Designing a nanobody against a terminase small subunit

The starting design is a nanobody that sits across the helices of the terminase small subunit from an Alphaproteobacteria bacterium. Every structure and outcome here is predicted rather than measured, and real binding may differ.

Target: MTDAAKNNQEIDQELDALATIIKRAERDLADDKMLTIGGLPERTQAVCAKVAEMPVEDGRQYTARLNALISELDTLGKNIASQQQDLLERLTKMDDENPAQNEPEQNGPGQT

Starting nanobody: EVQLVESGGGLVQAGGSLRLSCVASGIFMKETFWAWYRQPPGNERDWVATIRHKWDAKADSVKGRFTVSRDNAKNTLYLQMNSLEPEDTATYYCWDDAANIWGQGTLVTVSS

Predicted starting complex, target first:
Amino acid sequence: MTDAAKNNQEIDQELDALATIIKRAERDLADDKMLTIGGLPERTQAVCAKVAEMPVEDGRQYTARLNALISELDTLGKNIASQQQDLLERLTKMDDENPAQNEPEQNGPGQT
Amino acid sequence: EVQLVESGGGLVQAGGSLRLSCVASGIFMKETFWAWYRQPPGNERDWVATIRHKWDAKADSVKGRFTVSRDNAKNTLYLQMNSLEPEDTATYYCWDDAANIWGQGTLVTVSS
């Protein structure tokens, strides 16, 4: 049958889906929205494994797209970390950590 | 130009362990797919494990027994092989996707 064509279709679809999700996350970050990337790392790892299982000559047609996706994920992660660091610096300059006592997260689960 | 040199192969009893090394020389890009493949006698080259920066994946046949890792300071890729079986007998190759180059291979023979 067309097992190679079926693998290519699945890989193309997942790569397109991941690219779309990452672009949306980049826009949300630029708009100062708080982000969750959910299972993006796990989904990316899964498609990497599927490509790696292919013969090298077949899998290499995807490695440039995979590298671009992973680089974008790494950049996204760095940008989120920078945003968090900037927030921490502003909070530290505005006031001390006076209310951040031994019990973070406030009243424990279920008290609100 | 990147060159890859594998080492650590040899003769080992079934149930034993070996650690393979692959040293990259030249400009090494840590955002590459860096992988181990193996070629059993008389067979085609099969994927074993891949790592890229913080992502890794392994073939089902070696899950739980093999671990891929890298040391960026030494530009070295490792394959820790435990619970070796005669079916693991092969020439093991290191592969770098970014440069599309292979090492020379290191022979692993697992005696029953």

Numbering runs sequentially along each chain, without an antibody scheme. The binder's F33, in CDR1, rests against target C48, T63, L66, N67 and I70. In CDR2, R52 hydrogen-bonds to target N67 and S71, while W55 covers target P41, T44, Q45, I70 and L73. In CDR3, D97 forms a salt bridge with target R60. The binder's Y37, W95 and W102 gather around target V56.

1. Is the R52I+A57V variant predicted to bind more strongly than the starting design, or more weakly? Far more strongly. Binder R52 gives up its hydrogen bonds to target N67 and S71, and isoleucine nestles against C48 and I70. Binder V57 extends alanine's contact with target A49 to Q45 and C48. Both changes plausibly suit this largely nonpolar patch, though their contributions cannot be separated. This variant becomes the baseline.

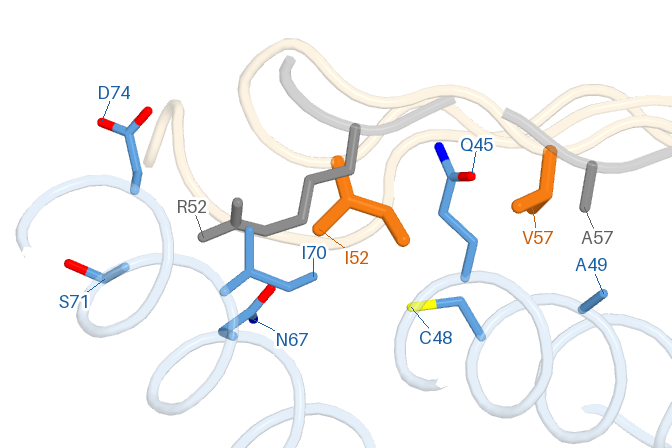
R52I+A57V near target Q45, C48, A49, N67 and I70, with old side chains gray, new ones orange and target residues blue. Here and below, any dashes link polar atoms that lie close in one sampled model; the text follows the consensus of the predictions, so the two can differ.

2. Does T32Q+F33V+I52L+K54R increase predicted binding, decrease it, or leave it unchanged? It decreases it sharply, and the binder cannot be placed reliably. In the baseline, its F33 lies against target T63, L66 and N67. Valine may be too short to do the same, but any of these changes could contribute.

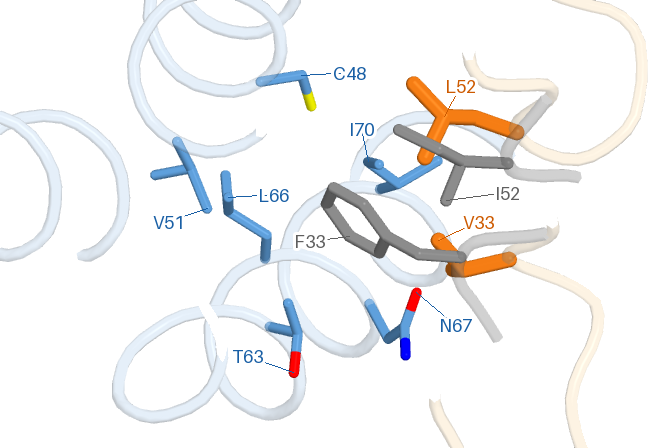
F33V+I52L laid onto the baseline pose, near target C48, T63, L66 and I70.

3. What does K30G+F33M do to the modelled interaction? It loosens it. Binder position 30 has no lasting target contact either way. M33 keeps target T63 but loses L66 and N67, and binder E31 loses its backbone hydrogen bond to N67. A flexible methionine seems a poor substitute for the flat ring.

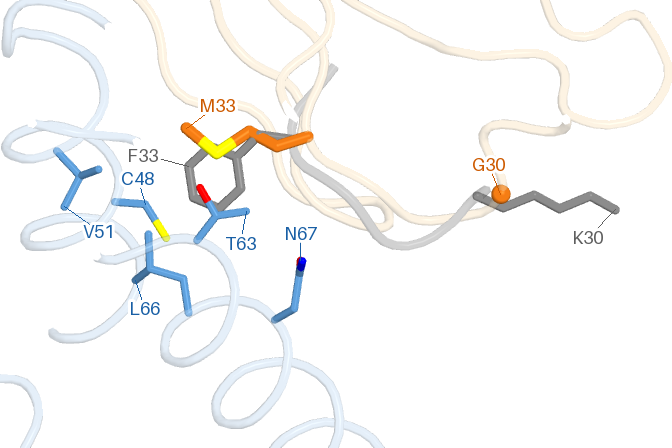
K30G+F33M, with target T63, L66 and N67.

4. What is the likely effect of T32S+W55Q+V57L+W95D? Likely a large loss in binding, with no dependable pose. The binder loses the W55 ring from the patch around target P41 and I70, and the W95 ring from target V56 and R60. Polar replacements probably cover those surfaces poorly.

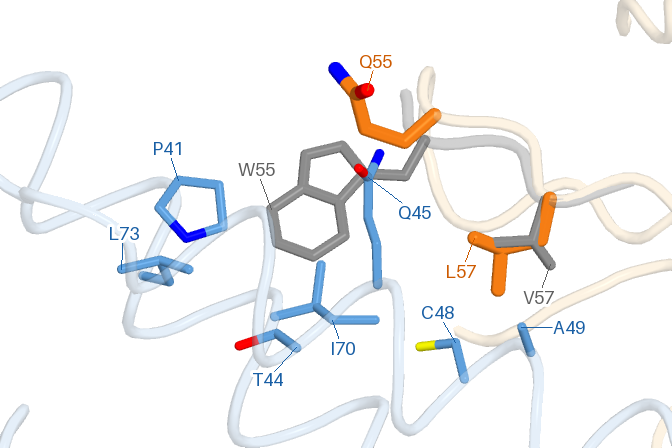
W55Q+V57L laid onto the baseline pose, near target P41, Q45, C48 and I70.

5. Is there any binding benefit from E31W+F33L+D97T+N100A? None; it is predicted to be a severe liability, and the binder's position becomes uncertain. Threonine cannot reproduce binder D97's salt bridge to target R60, which N100 also touched, and leucine removes the ring beside target L66. The blame may be shared.

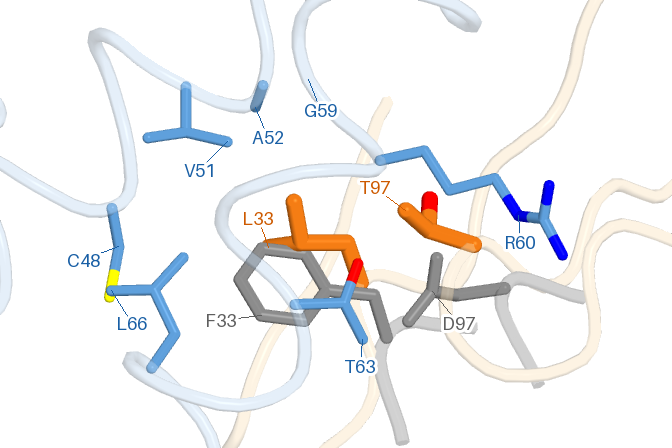
F33L+D97T near target R60, T63 and L66.

6. Is E31N+W55F+D97Q+N100G harmful or helpful to the predicted complex? Harmful. Binder F55 reaches the same target residues as tryptophan. Q97 still hydrogen-bonds to target R60 and T63 but lacks the salt bridge, G100 only grazes R60, and N31 lets go of N67. New hydrogen bonds elsewhere evidently do not compensate.

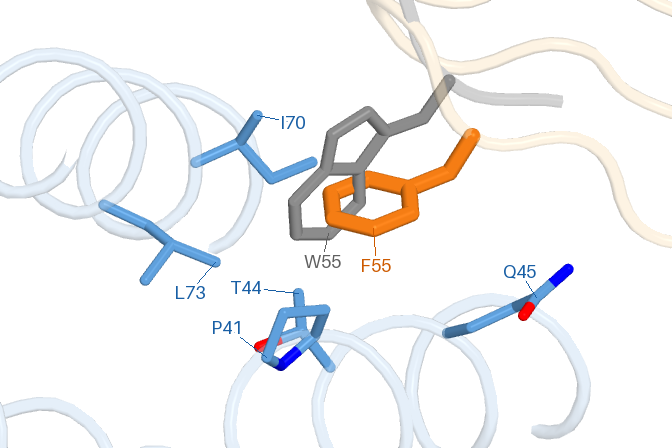
W55F beside target P41, T44, Q45, I70 and L73.

7. Should we expect F33M+D97Q to make a stronger binder than the baseline, or a weaker one? A much weaker one. Each change has appeared in a variant that still docked, yet together they leave no trustworthy pose. Losing both the ring at target L66 and the charge at target R60 may be too much.

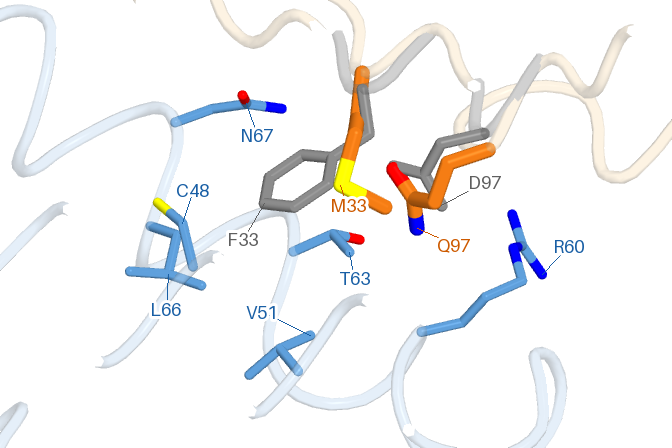
F33M+D97Q laid onto the baseline pose, near target R60, T63, L66 and N67.

8. With V57S+N100T, does computed binding rise, fall or stay level? It falls steeply, and no clear docking emerges. Serine puts a small polar group where binder V57 met target Q45, C48 and A49, a plausible cost. Binder N100 lay against target R60, however, so its replacement may matter too.

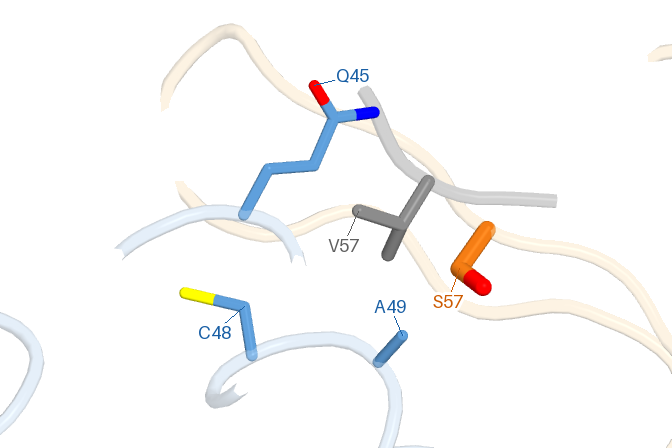
V57S beside target Q45, C48 and A49.

9. How does E31R+F33W+V57A+D97S affect the predicted interaction? It loosens it greatly, leaving the pose unresolved. Binder S97 cannot supply the charge that paired with target R60, and A57 offers less surface to target C48. With these losses and a charge reversal at binder position 31, we cannot judge the tryptophan itself.

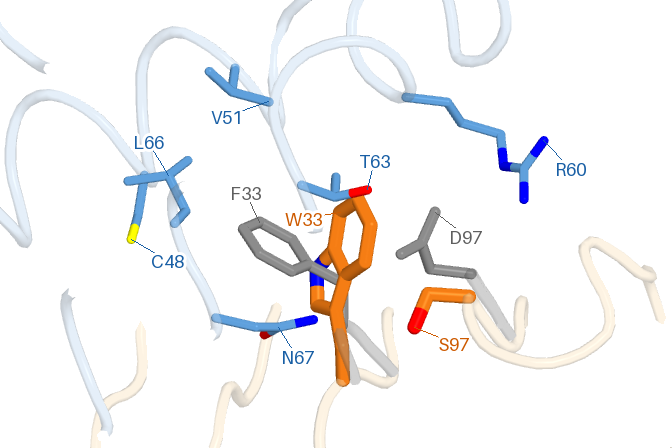
F33W+D97S laid onto the baseline pose, near target C48, R60, T63 and L66.

10. What is E31N+I52T+D97T+N100D likely to do? It likely costs binding. Binder D100 takes over the salt bridge to target R60, while T97 touches T63 and hydrogen-bonds to N67. But binder T52 loses target C48, and W55 slips off P41 and T44. Relocating the charge appears insufficient when CDR2 also fits less closely.

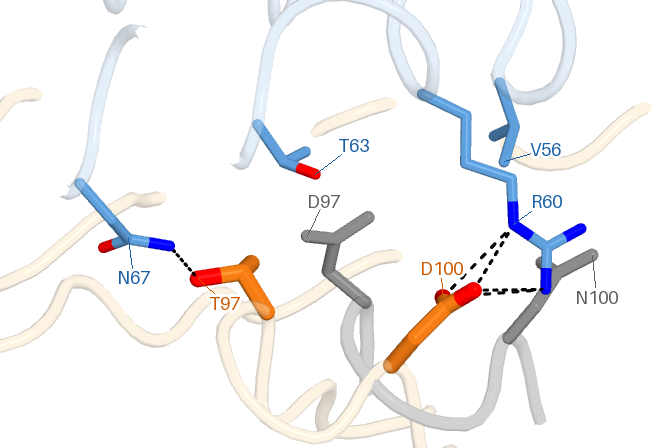
D97T+N100D near target R60, T63 and N67.

11. Does binding gain anything from T32I+F33S+H53S+N100F? No, a heavy loss is predicted, with no settled placement. Serines replace the binder's F33 ring, beside target L66, and its H53 ring, beside target I70 and S71. Such small side chains probably leave that helix poorly covered.

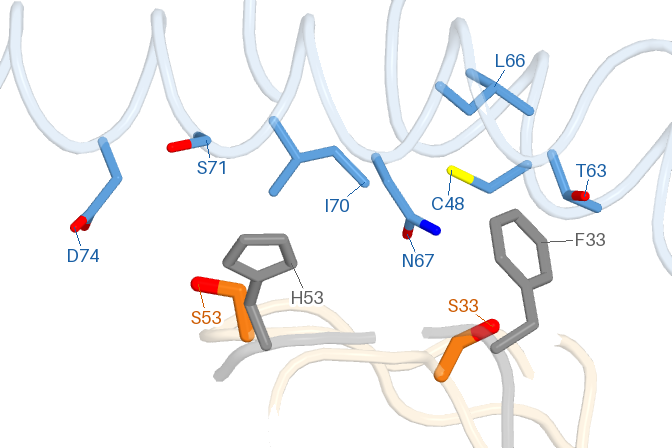
F33S+H53S laid onto the baseline pose, near target L66, N67, I70 and S71.

12. Does T32D+F33W+W55F+D97Q help or harm the modelled complex? It harms it. Binder W33 lies against target V51, A52 and L66, and F55 preserves the old ring's contacts. Q97 again forfeits the salt bridge to target R60, and binder E31's hydrogen bond to target N67 disappears. The missing charge is a reasonable suspect, though unproven.

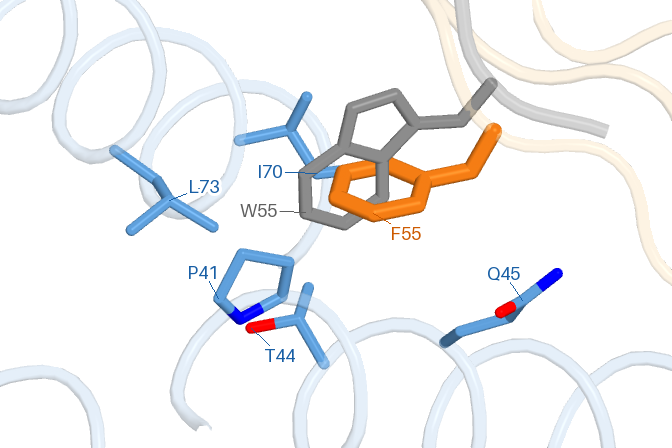
W55F with target P41, T44, Q45, I70 and L73.

13. Is F33E+N100G expected to bind more strongly or more weakly than the baseline? Far more weakly, and no convincing complex forms. Glutamate brings a charge to the binder position facing target L66, where burying it would probably be costly. Glycine also removes the side chain that met target R60.

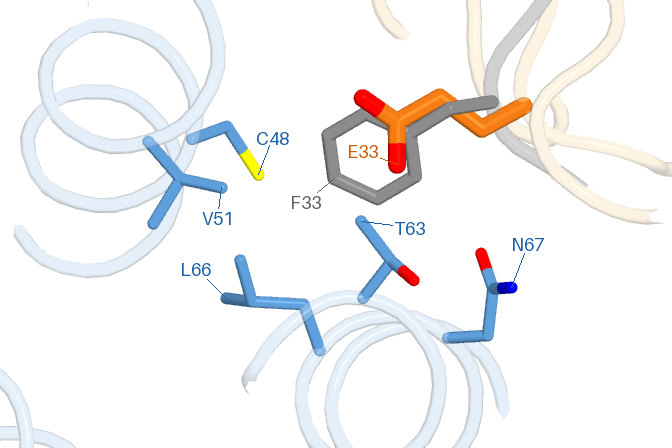
F33E laid onto the baseline pose, near target C48, V51, T63 and L66.

14. Is predicted binding increased, decreased or unchanged by T32I+F33W+K54H+D56Y? Essentially unchanged. Binder W33 spreads over target C48, V51, A52, T63 and L66 and hydrogen-bonds to N67, which I32 now touches. Binder H54 brushes target D74, and Y56 makes a backbone hydrogen bond to Q45, while E31 loses its bond to N67. A larger ring at position 33 can therefore be accommodated, but the baseline stays.

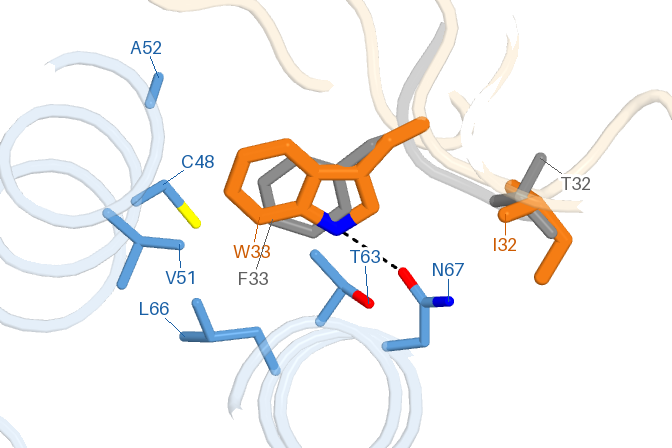
T32I+F33W near target C48, V51, A52, L66 and N67.

15. What happens to the computed interaction with F33S+V57H? It loosens greatly, and the binder adopts a different pose. Its S33 now meets target R43, far from phenylalanine's former partners, and H57 meets Q45 and A46, leaving C48 and A49. Both nonpolar side chains are gone, which may explain the move.

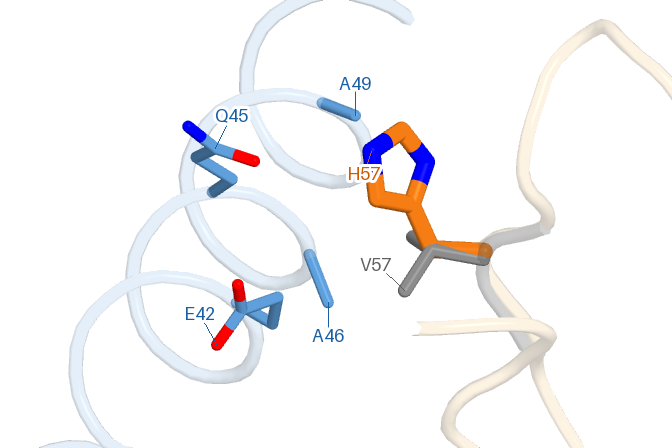
V57H with the baseline binder laid onto the new pose, near target E42, Q45, A46 and A49.

16. What is the likely result of K54R+W55Y+D56E+A98N? Likely a gain in binding. Binder K54 sat near the like-charged target K78, whereas R54 forms a salt bridge with D74. Y55 keeps target P41, T44, Q45 and I70 but drops L73, E56 makes a backbone hydrogen bond to Q45, and N98, like alanine, only skims R60. The charge pairing is an appealing explanation, though it is not tested alone. This variant becomes the baseline.

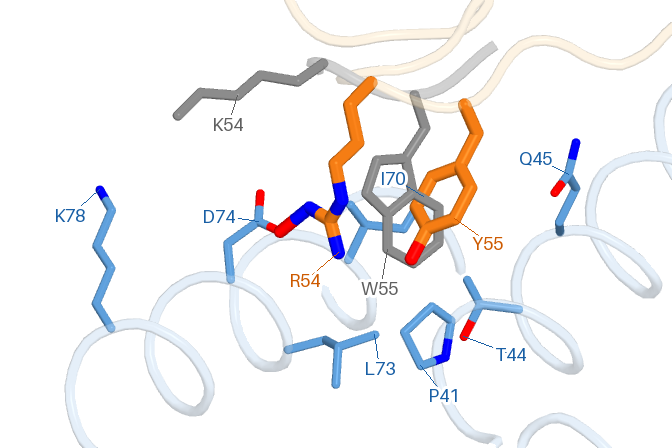
K54R+W55Y near target P41, Q45, I70, D74 and K78.

17. Is any benefit predicted from F33L+I52Q+Y55M+N98F? None; it is a major liability, leaving no credible pose. The binder loses the F33 ring, now against target V51, A52, T63 and L66, and the Y55 ring near target P41. Glutamine also brings a polar group to target C48 and I70. Several losses probably compound.

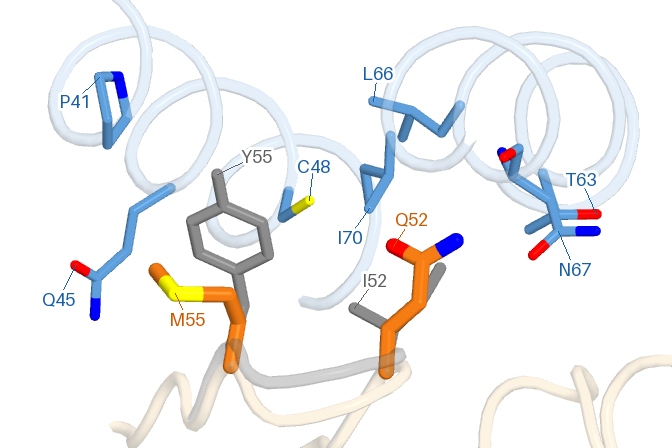
I52Q+Y55M laid onto the baseline pose, near target P41, Q45, C48 and I70.

The best design overall is variant 16, carrying R52I+A57V and K54R+W55Y+D56E+A98N. It is predicted to bind far better than the start, although confidence in its interface is only moderate.

Final nanobody: EVQLVESGGGLVQAGGSLRLSCVASGIFMKETFWAWYRQPPGNERDWVATIIHRYEVKADSVKGRFTVSRDNAKNTLYLQMNSLEPEDTATYYCWDDNANIWGQGTLVTVSS

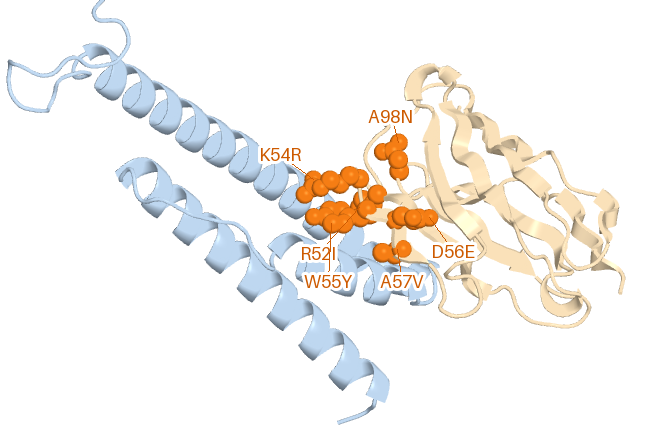
The final complex, with the target pale blue, the binder pale orange and side chains that differ from the start as orange spheres.

What does this target want from a binder? The predictions favor nonpolar cover for its helices, with complementary charges on either side. Binder position 33 does best with an aromatic ring near target L66, either phenylalanine or, in one combination, tryptophan. Isoleucine at binder position 52 and valine at 57 suit the surface around target C48, and position 55 favors a ring over target P41, T44, Q45 and I70. The binder's Y37, W95 and W102 cover target V56, though only W95 is ever varied.

For charge, the predictions favor binder D97 opposite target R60, with N100 alongside, and R54 opposite target D74. They argue against small, polar or non-aromatic residues at binder position 33, polar residues at 52 or 57, and giving up the ring at 55 or the acid at 97. Since every variant combines changes, these preferences are inferred from patterns across them.